# Fitting a helical minibinder to an Acidobacteriota CoA-binding protein

The chemical problem at this site is how to cover exposed hydrophobic side chains without stranding the polar groups between them. The target, a CoA-binding protein from Acidobacteriota, presents a loop-rich surface where aromatic rings and methionines lie beside carboxylates and open backbone. Burying the former is generally favorable, while the latter need partners to replace the water they lose.

The binder is a helical miniprotein of 67 residues. Every structure and binding effect here is computed, not measured.

Target sequence: MFGPVSDGMRLFHSKSSVAVVGYSENPDRVVGKITSFLIEEGNRVTGINPKHNGAPEAKIPVKQKLADLEEAVDIIQVFRNSTALPDLAKEILSLPWRPKMVWCQQGVFHFQFQELLEREGIPVVMDACPYALRSYL

Starting binder: MDYEEILEELKERLRRAIERGEADAWAYYFELKDELFEALKKLPGEEADRTYEELSEEFVEYLRELQ

The predicted pose of the binder on its target:
Amino acid sequence: MFGPVSDGMRLFHSKSSVAVVGYSENPDRVVGKITSFLIEEGNRVTGINPKHNGAPEAKIPVKQKLADLEEAVDIIQVFRNSTALPDLAKEILSLPWRPKMVWCQQGVFHFQFQELLEREGIPVVMDACPYALRSYL
Amino acid sequence: MDYEEILEELKERLRRAIERGEADAWAYYFELKDELFEALKKLPGEEADRTYEELSEEFVEYLRELQ
């Protein structure tokens, strides 16, 4: 119930649409585990990977950038290095739609990124793992 | 603002909750982290990032000592 962490977990439990920025098909990457968890919770998940070359059938839909999404998503989940977040904020704020929130994975935080998005009405969770929180919220 | 004092207060609140057998320490940790985020928003962004990194490392180490 306190702050955007509780709000975000509620969304993940509510069959939300999620775009995963920094998505990878590499099974050794943590993003795959978190993506699988989000799908198992009933969410509709699209991966965002600029290196996606149109190869047939990933396990989930994949787009090269957020602007390629055919409709707004409820949550943007971020698995990018924190140094990439200033450019990501510009990308998000250039979209014709707004997510309900942005969730940055454990280890990912940038206070100016959070301020920029919150100023535009977009709550931001930083440095948190929804899988780790699944038993508590 | 004295961020070391804030961190010590958060540690003490967590220790007391654990001693009383109250809420799961991890859930309480995330509530305390939200309070730290609010305090750090008063700093310029780069300073807030550096300060958070240092304080969060210290706080995580403290949690390991409690287990």
């Amino acid at each position: 119930m306190f702050g955007p962490v509780s709000d975000g977990m509620r969304l993940f439990h509510s069959k939300s649409s999620v775009a995963v920025v920094g998505y990878s098909e590499n099974p050794d990457r943590v993003v795959g585990k978190i993506t699988s968890f989000l799908i198992e919770e009933g969410n509709r998940v699209t991966g965002i990977n600029p290196k996606h070359n149109g190869a047939p059938e990933a396990k989930i839909p994949v787009k090269q950038k957020l602007a390629d999404l055919e409709e707004a998503v409820d949550i943007i989940q971020v698995f990018r290095n924190s140094t990439a977040l200033p450019d990501l904020a510009k990308e998000i704020l250039s979209l014709p739609w707004r997510p309900k929130m942005v969730w940055c994975q454990q280890g990912v935080f940038h206070f100016q990124f959070q301020e920029l998005l919150e100023r535009e009405g977009i709550p931001v969770v930083m440095d948190a793992c929804p899988y780790a929180l699944r038993s508590y919220l | 603002m004295d961020y070391e004092e804030i961190l010590e207060e958060l540690k003490e609140r967590l220790r007391r909750a654990i001693e009383r057998g109250e809420a799961d320490a991890w859930a309480y940790y995330f509530e305390l982290k939200d309070e730290l985020f609010e305090a750090l928003k008063k700093l310029p962004g780069e300073e807030a990032d550096r300060t958070y990194e240092e304080l969060s490392e210290e706080f995580v180490e403290y949690l390991r000592e409690l287990q």

Initially, binder helix 2 runs from target Tyr136 and Leu133 past target Asp127, then joins helix 3 in surrounding target Phe111. Each design is made from, and compared with, the best so far, called the incumbent. Residues belong to the binder unless marked as the target's.

## Design 1: p.Gly45Phe

The mutation p.Gly45Phe is predicted to boost binding and gives a new incumbent. Gly45, in helix 3, only grazes target Phe111, whereas the phenyl ring lies against target Phe111, Gln112 and Glu115. Glu53 also picks up a contact with target Phe109. The likely benefit is that the ring covers surface that glycine leaves open.

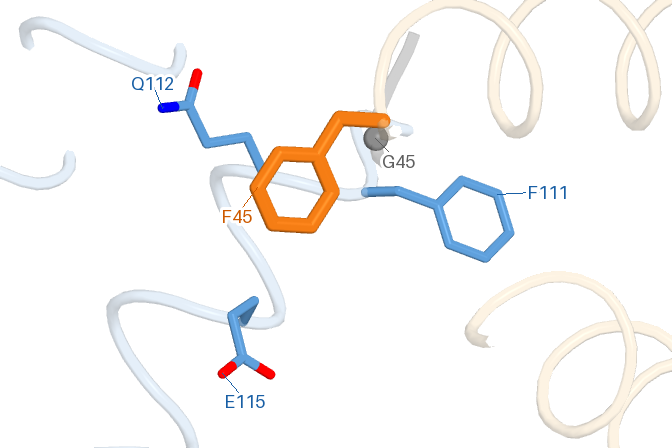
The p.Gly45Phe site with target Phe111, Gln112 and Glu115, showing the old side chain in gray, the new one in orange and target residues in blue. These views use one predicted model apiece and draw its polar contacts as dashes; the description keeps to bonds found in a majority of the models.

## Design 2: p.Ala48Val

With p.Ala48Val, predicted affinity decreases sharply, and design 1 stays. Ala48 in helix 3 rests its methyl group on target Phe111. The valine variant yields no reliable bound arrangement, so its contacts cannot be read, but a branched side chain may crowd the ring.

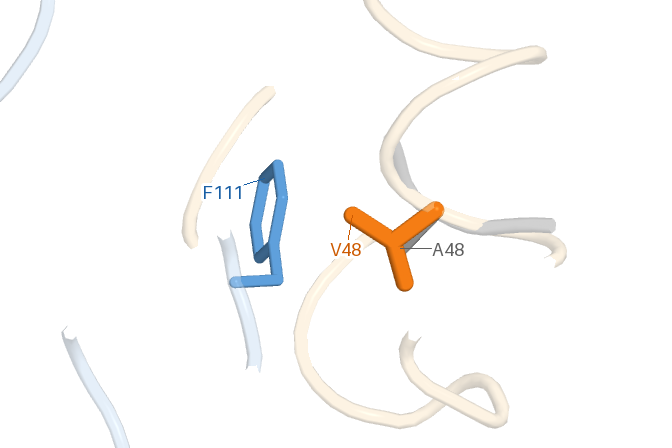
The p.Ala48Val variant laid onto the incumbent's pose, beside target Phe111.

## Design 3: p.Ala48Met

At the same position, p.Ala48Met is predicted to be strongly deleterious and is dropped. Methionine is unbranched and flexible, yet this binder cannot be placed with confidence either. That suggests the space alanine occupies against target Phe111 is limited in volume as well as shape.

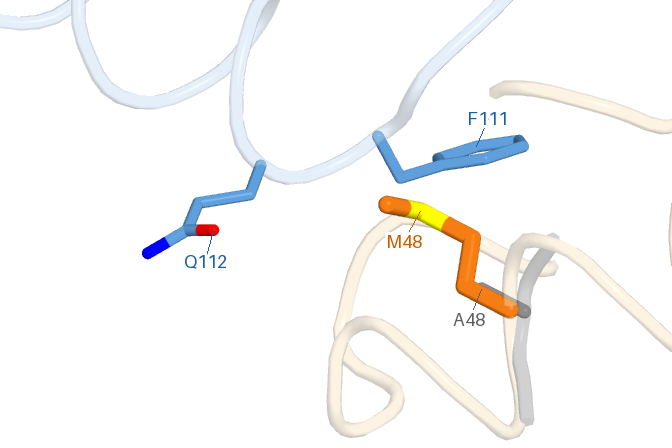
The p.Ala48Met variant superimposed on the incumbent's pose, with target Phe111 and Gln112.

## Design 4: p.Lys41Asn

In helix 2, p.Lys41Asn is predicted to diminish binding greatly, leaving the incumbent unchanged. Lys41 lies against target Phe111 and forms a salt bridge with target Glu118. No dependable complex emerges for asparagine, which is neutral and probably too short to cover the ring in the same way.

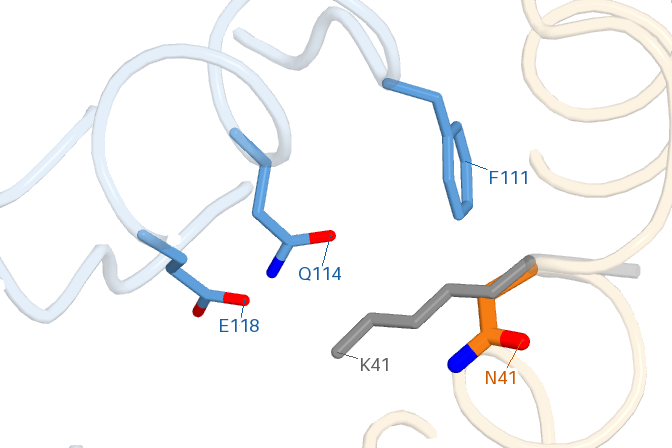
The p.Lys41Asn variant overlaid on the incumbent's pose, near target Phe111, Gln114 and Glu118.

## Design 5: p.Phe45His + p.Glu53Lys

The pair p.Phe45His + p.Glu53Lys is predicted to be about neutral and is not kept. His45 still touches target Phe111 and Gln112, and trades packing against target Glu115 for a hydrogen bond. Further along helix 3, Lys53 meets target Phe109 as glutamate does. Both positions seem to have some latitude, although opposing effects could cancel.

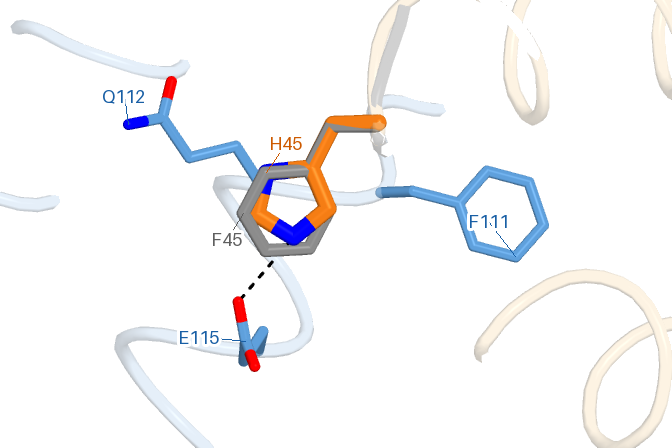
The p.Phe45His mutation among target Phe111, Gln112 and Glu115.

## Design 6: p.Ala48Leu

Predicted affinity decreases steeply with p.Ala48Leu, so Ala48 remains. In place of alanine's close contact with target Phe111, there is no trustworthy bound model. As with valine and methionine, extra hydrophobic surface appears useless where there is no room for it.

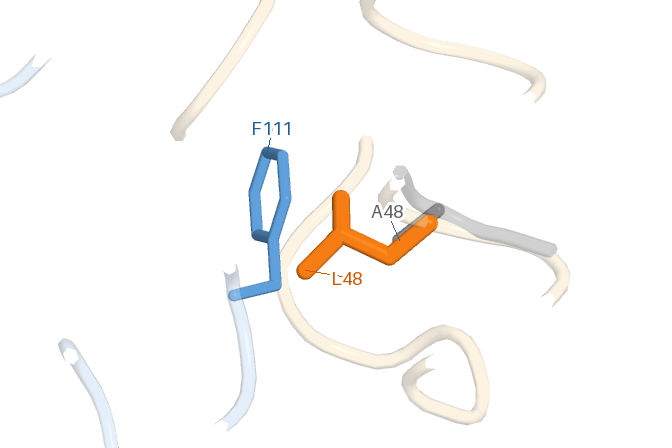
The p.Ala48Leu variant placed on the incumbent's pose, next to target Phe111.

## Design 7: p.Asp49Asn

The helix 3 mutation p.Asp49Asn is predicted to boost binding greatly, and this design becomes the incumbent. Like aspartate, Asn49 sits against target His110 and Phe111 and hydrogen-bonds to the latter's backbone, but it adds a hydrogen bond to target His110. Elsewhere, Phe37 reaches target Gln114, and Lys41 loses its salt bridge to target Glu118.

An amide has nearly the shape of a carboxylate, can donate as well as accept hydrogen bonds, and costs less to remove from water. That plausibly suits a position pressed against the target's loop.

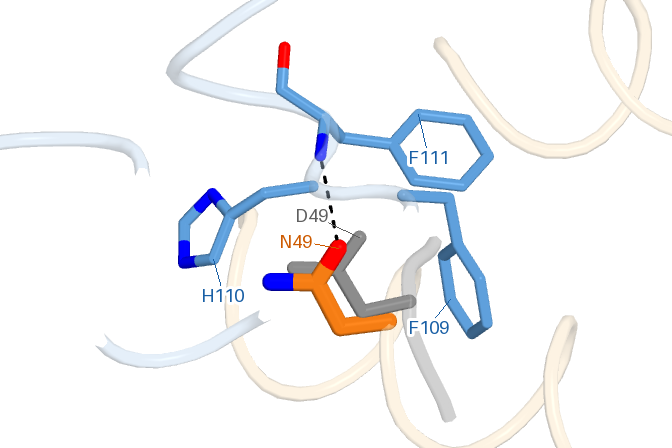
The p.Asp49Asn mutation alongside target Phe109, His110 and Phe111.

## Design 8: p.Trp26Leu + p.Lys41Tyr

Together, p.Trp26Leu + p.Lys41Tyr are predicted to be highly deleterious, and both are discarded. In helix 2, Leu26 keeps tryptophan's contact with target Tyr136 and adds target Leu133. Tyr41 stays against target Phe111 and gains hydrogen bonds to its backbone and to target Gln114, which Phe37 no longer touches. These apparently richer contacts do not explain the loss, and neither mutation can be singled out.

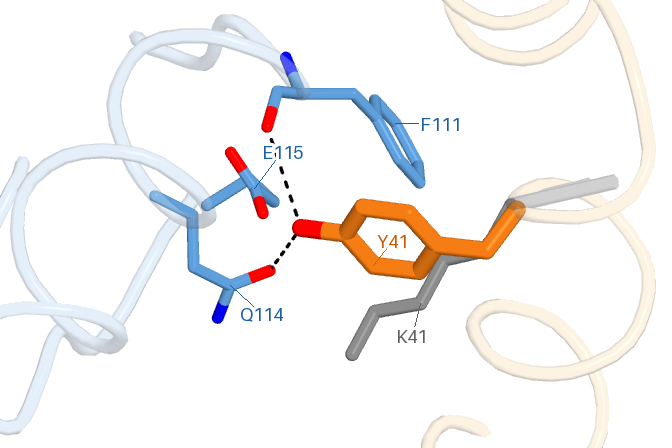
The p.Lys41Tyr mutation with target Phe111, Gln114 and Glu115.

## Design 9: p.Ala27Ile + p.Phe37Leu

Predicted affinity increases with p.Ala27Ile + p.Phe37Leu, and both helix 2 mutations enter the incumbent. Ala27 has no consistent partner, while Ile27 reaches target Leu133 and Tyr136. Leu37 retains target Phe111 and Met126 but gives up phenylalanine's contacts with target Met1 and Gln114.

The neighbors adjust too. Phe30 gains target Gln106 and Ala132, and Asp24 leaves target Tyr136. Lys33 loses its salt bridge with target Asp127 but gains a hydrogen bond to the backbone of target Met126. Adding bulk at one point and trimming it at another may seat the helix better, though the credit belongs to the pair.

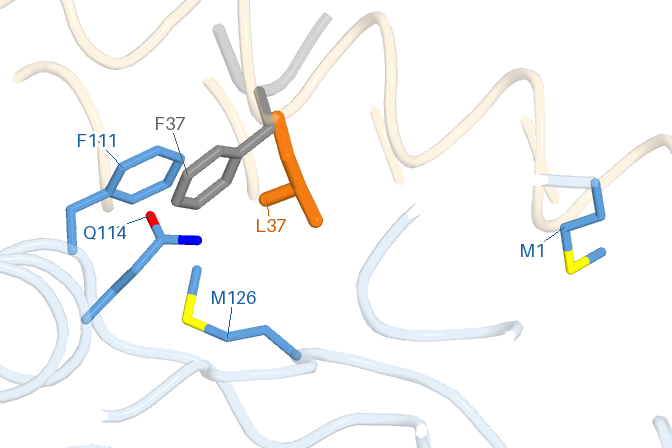
The p.Phe37Leu mutation with target Met1, Phe111, Gln114 and Met126.

## Design 10: p.Glu53Asp

Shortening a side chain by p.Glu53Asp leaves predicted affinity essentially unchanged, and design 9 stands. Either acid contacts target Phe109, so the extra methylene seems to matter little.

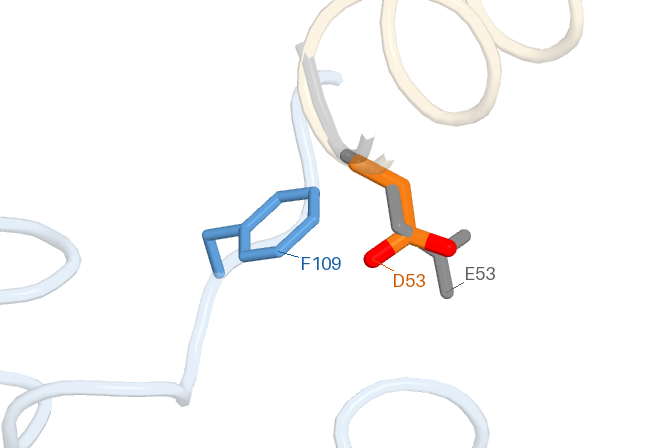
The p.Glu53Asp mutation beside target Phe109.

## Design 11: p.Lys41Ile + p.Ser56Gly

The combination p.Lys41Ile + p.Ser56Gly is predicted to diminish binding severely and is set aside. In the current incumbent, Lys41 covers target Phe111 and again pairs with target Glu118, while Ser56 in helix 3 just brushes target Asp127. The variant has no convincing bound geometry. Isoleucine cannot form the salt bridge and glycine tends to destabilize helices, so either could contribute.

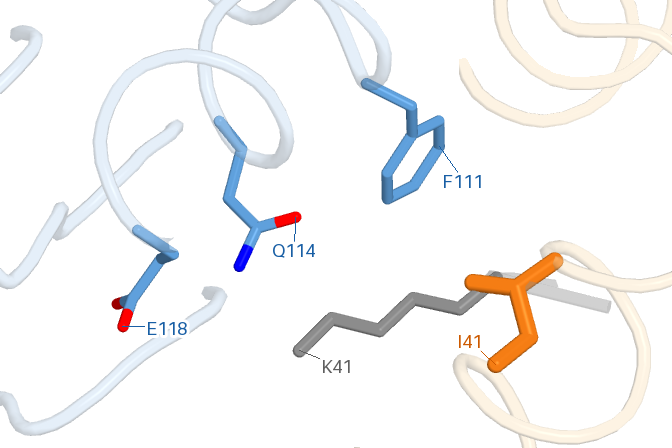
The p.Lys41Ile mutation with target Phe111, Gln114 and Glu118.

## Design 12: p.Lys41Tyr

On its own, p.Lys41Tyr is predicted to be deleterious, so lysine stays. Tyrosine lies against target Phe111, Gln114 and Glu115, hydrogen-bonding to the target's Phe111 backbone and Gln114, but the salt bridge to target Glu118 is gone.

Further away, Asp24 and Trp26 gain target Tyr136, and Ile27 gains target Phe2. Meanwhile Phe30 loses target Gln106 and Ala132, and Lys33 stops packing against target Asp127. The new contacts apparently fail to repay the lost charge pair and the altered fit of helix 2.

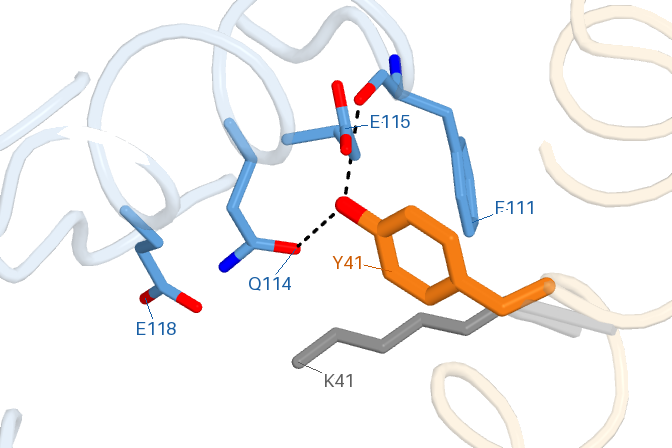
The p.Lys41Tyr mutation among target Phe111, Gln114, Glu115 and Glu118.

## Design 13: p.Ala48Ile + p.Asn49Asp

For p.Ala48Ile + p.Asn49Asp, predicted affinity decreases by a wide margin, and the incumbent holds. Local contacts look unchanged: position 48 touches target Phe111, and position 49 keeps target His110, target Phe111 and the backbone hydrogen bond. However, Leu37 comes off target Phe111, and Phe30 off target Gln106 and Ala132. Both mutations are suspect, since one enlarges Ala48 and the other reverses the change made in design 7.

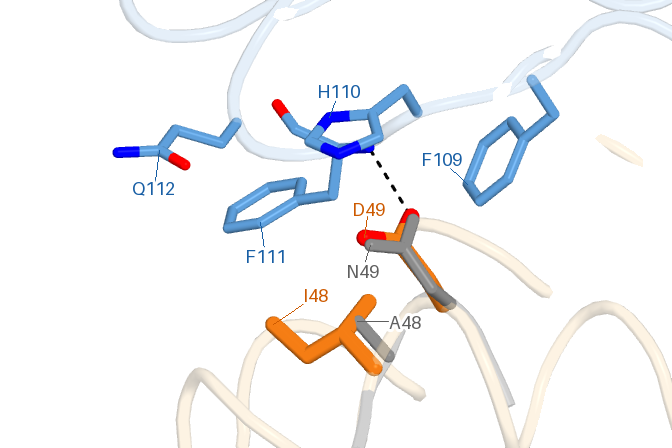
The p.Ala48Ile + p.Asn49Asp mutations with target Phe109, His110, Phe111 and Gln112.

## Design 14: p.Lys33Asn

The helix 2 mutation p.Lys33Asn is predicted to diminish binding drastically and is rejected. Lys33 hydrogen-bonds to the backbone of target Met126 and Asp127 and rests against the latter. Asn33 instead bonds to the backbone of target Met1, and the binder shifts.

Phe30 exchanges target Gln106, Ala128 and Ala132 for target Met1, while Trp26 finds target Tyr136 and Leu37 finds target Phe2. Lysine's long reach probably helps hold the helix in register.

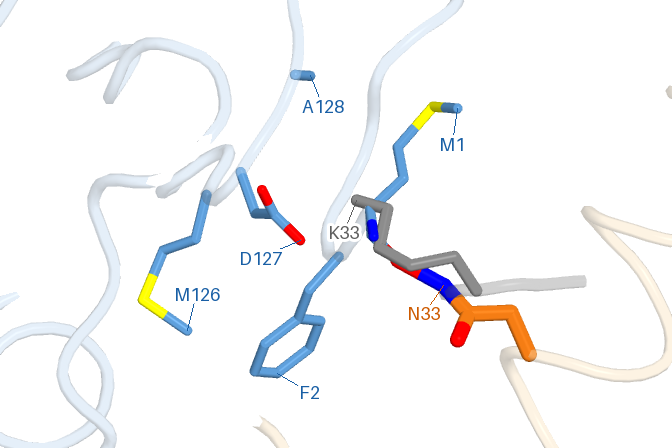
The p.Lys33Asn mutation with target Met1, Phe2, Met126, Asp127 and Ala128.

## Design 15: p.Ala23Pro + p.Leu37Val

A large decrease in predicted affinity follows p.Ala23Pro + p.Leu37Val, and neither is carried forward. Loop position 23 goes from no stable contact to a glancing one with target Tyr136, which Trp26 also picks up. Val37 keeps target Phe111 but loses target Met126, and Phe30 loses target Gln106 and Ala132. Valine may be too short to span leucine's partners, though proline's backbone restriction could also matter.

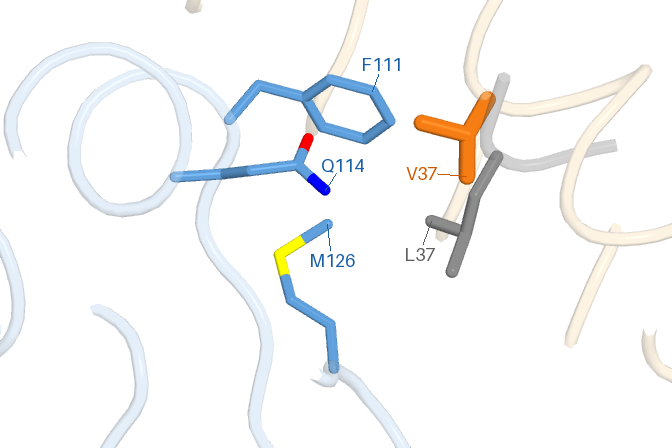
The p.Leu37Val mutation near target Phe111, Gln114 and Met126.

## Design 16: p.Phe45Tyr + p.Glu53Leu

The pair p.Phe45Tyr + p.Glu53Leu is predicted to diminish binding and is not adopted. Tyr45 retains target Phe111 and Gln112, with a hydrogen bond replacing the packing against target Glu115. Leu53 keeps target Phe109.

The binder nevertheless moves. Trp26 settles on target Leu133 and Tyr136, Ile27 swaps target Tyr136 for target Phe2, and Phe30 leaves target Gln106 and Ala132. This disturbance may account for the loss, but it cannot be assigned to one mutation.

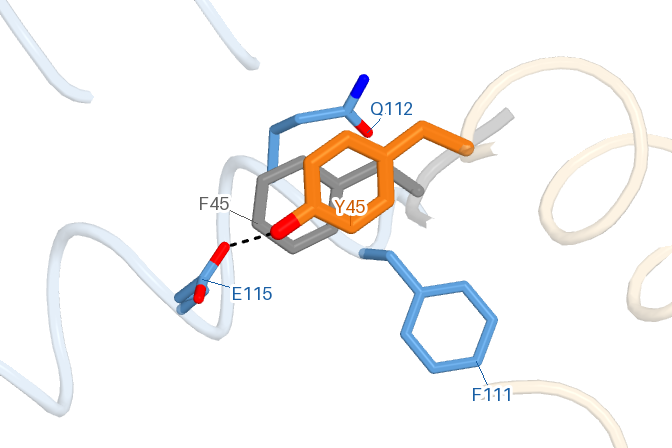
The p.Phe45Tyr mutation with target Phe111, Gln112 and Glu115.

## Design 17: p.Phe45Gln

With p.Phe45Gln, predicted affinity decreases greatly, so Phe45 is retained. Glutamine touches target Gln112 and hydrogen-bonds to target Glu115 but no longer covers target Phe111. Trp26 gains target Leu133 and Tyr136, Ile27 loses the latter, and Phe30 trades target Gln106 and Ala132 for target Val5.

Histidine and tyrosine also bond to target Glu115, yet keep target Phe111, and their designs suffer less or not at all. Although each carries a second mutation, the comparison points to ring packing as the valuable feature.

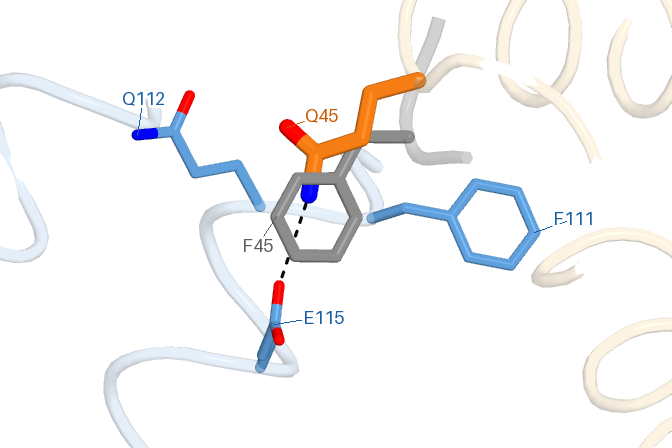
The p.Phe45Gln mutation beside target Phe111, Gln112 and Glu115.

## Design 18: p.Lys41Met

The mutation p.Lys41Met is predicted to be strongly deleterious, and the incumbent stays. Methionine preserves the contact with target Phe111 and adds target Glu115, but cannot pair with target Glu118. Leu37 also loses target Met126, and Phe30 loses target Gln106 and Ala132. Because methionine approximates lysine's shape, the result suggests that the charged tip matters.

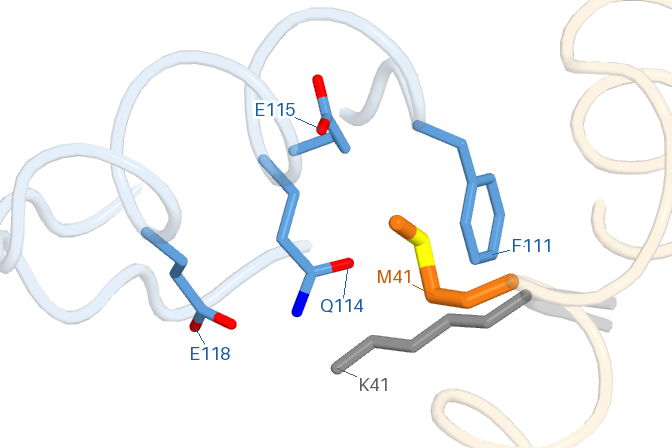
The p.Lys41Met mutation with target Phe111, Gln114, Glu115 and Glu118.

## The resulting binder

The best design overall is design 9, carrying p.Ala27Ile + p.Phe37Leu + p.Gly45Phe + p.Asp49Asn. Its predicted binding is far better than the starting binder's, and its interface is modelled with confidence.

Final binder: MDYEEILEELKERLRRAIERGEADAWIYYFELKDELLEALKKLPFEEANRTYEELSEEFVEYLRELQ

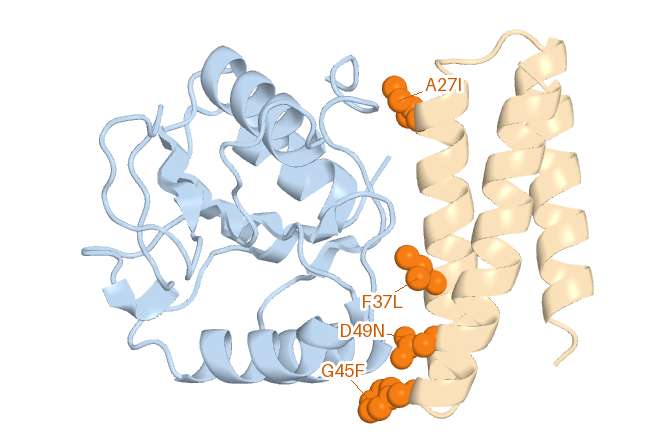
The whole final complex, with the target in pale blue, the binder in pale orange and side chains that differ from the start as orange spheres.

## What this target wants from a binder

The predictions favor a close-fitting enclosure around target Phe111, built from binder Leu37, Leu40, Lys41, Phe45, Ala48, Asn49 and Tyr52. Position 45 does best with a ring, position 48 with alanine, and position 49 with a neutral amide instead of an acid. Asn49's hydrogen bond to target His110 is absent from the final model, so removing the charge may matter more than that bond. Leu40 and Tyr52, the latter also hydrogen-bonded to target Asp127, are never varied, so their preferences are untested.

Along helix 2, the predictions favor lysine at 33, reaching the backbone of target Met126 and Asp127, and at 41, near target Glu118, although that salt bridge comes and goes between models. Ile27 and Leu37 are favored as a pair, with Phe30 seated against target Gln106, Ala128, Ala132 and Leu133. On helix 3, position 53 appears more tolerant.

The changes to avoid are added bulk at 48, glutamine in place of the ring at 45, and uncharged replacements for either lysine. Extra hydrogen bonds alone are a poor guide here, since several designs gain them while losing packing along helix 2, and their predicted affinity decreases.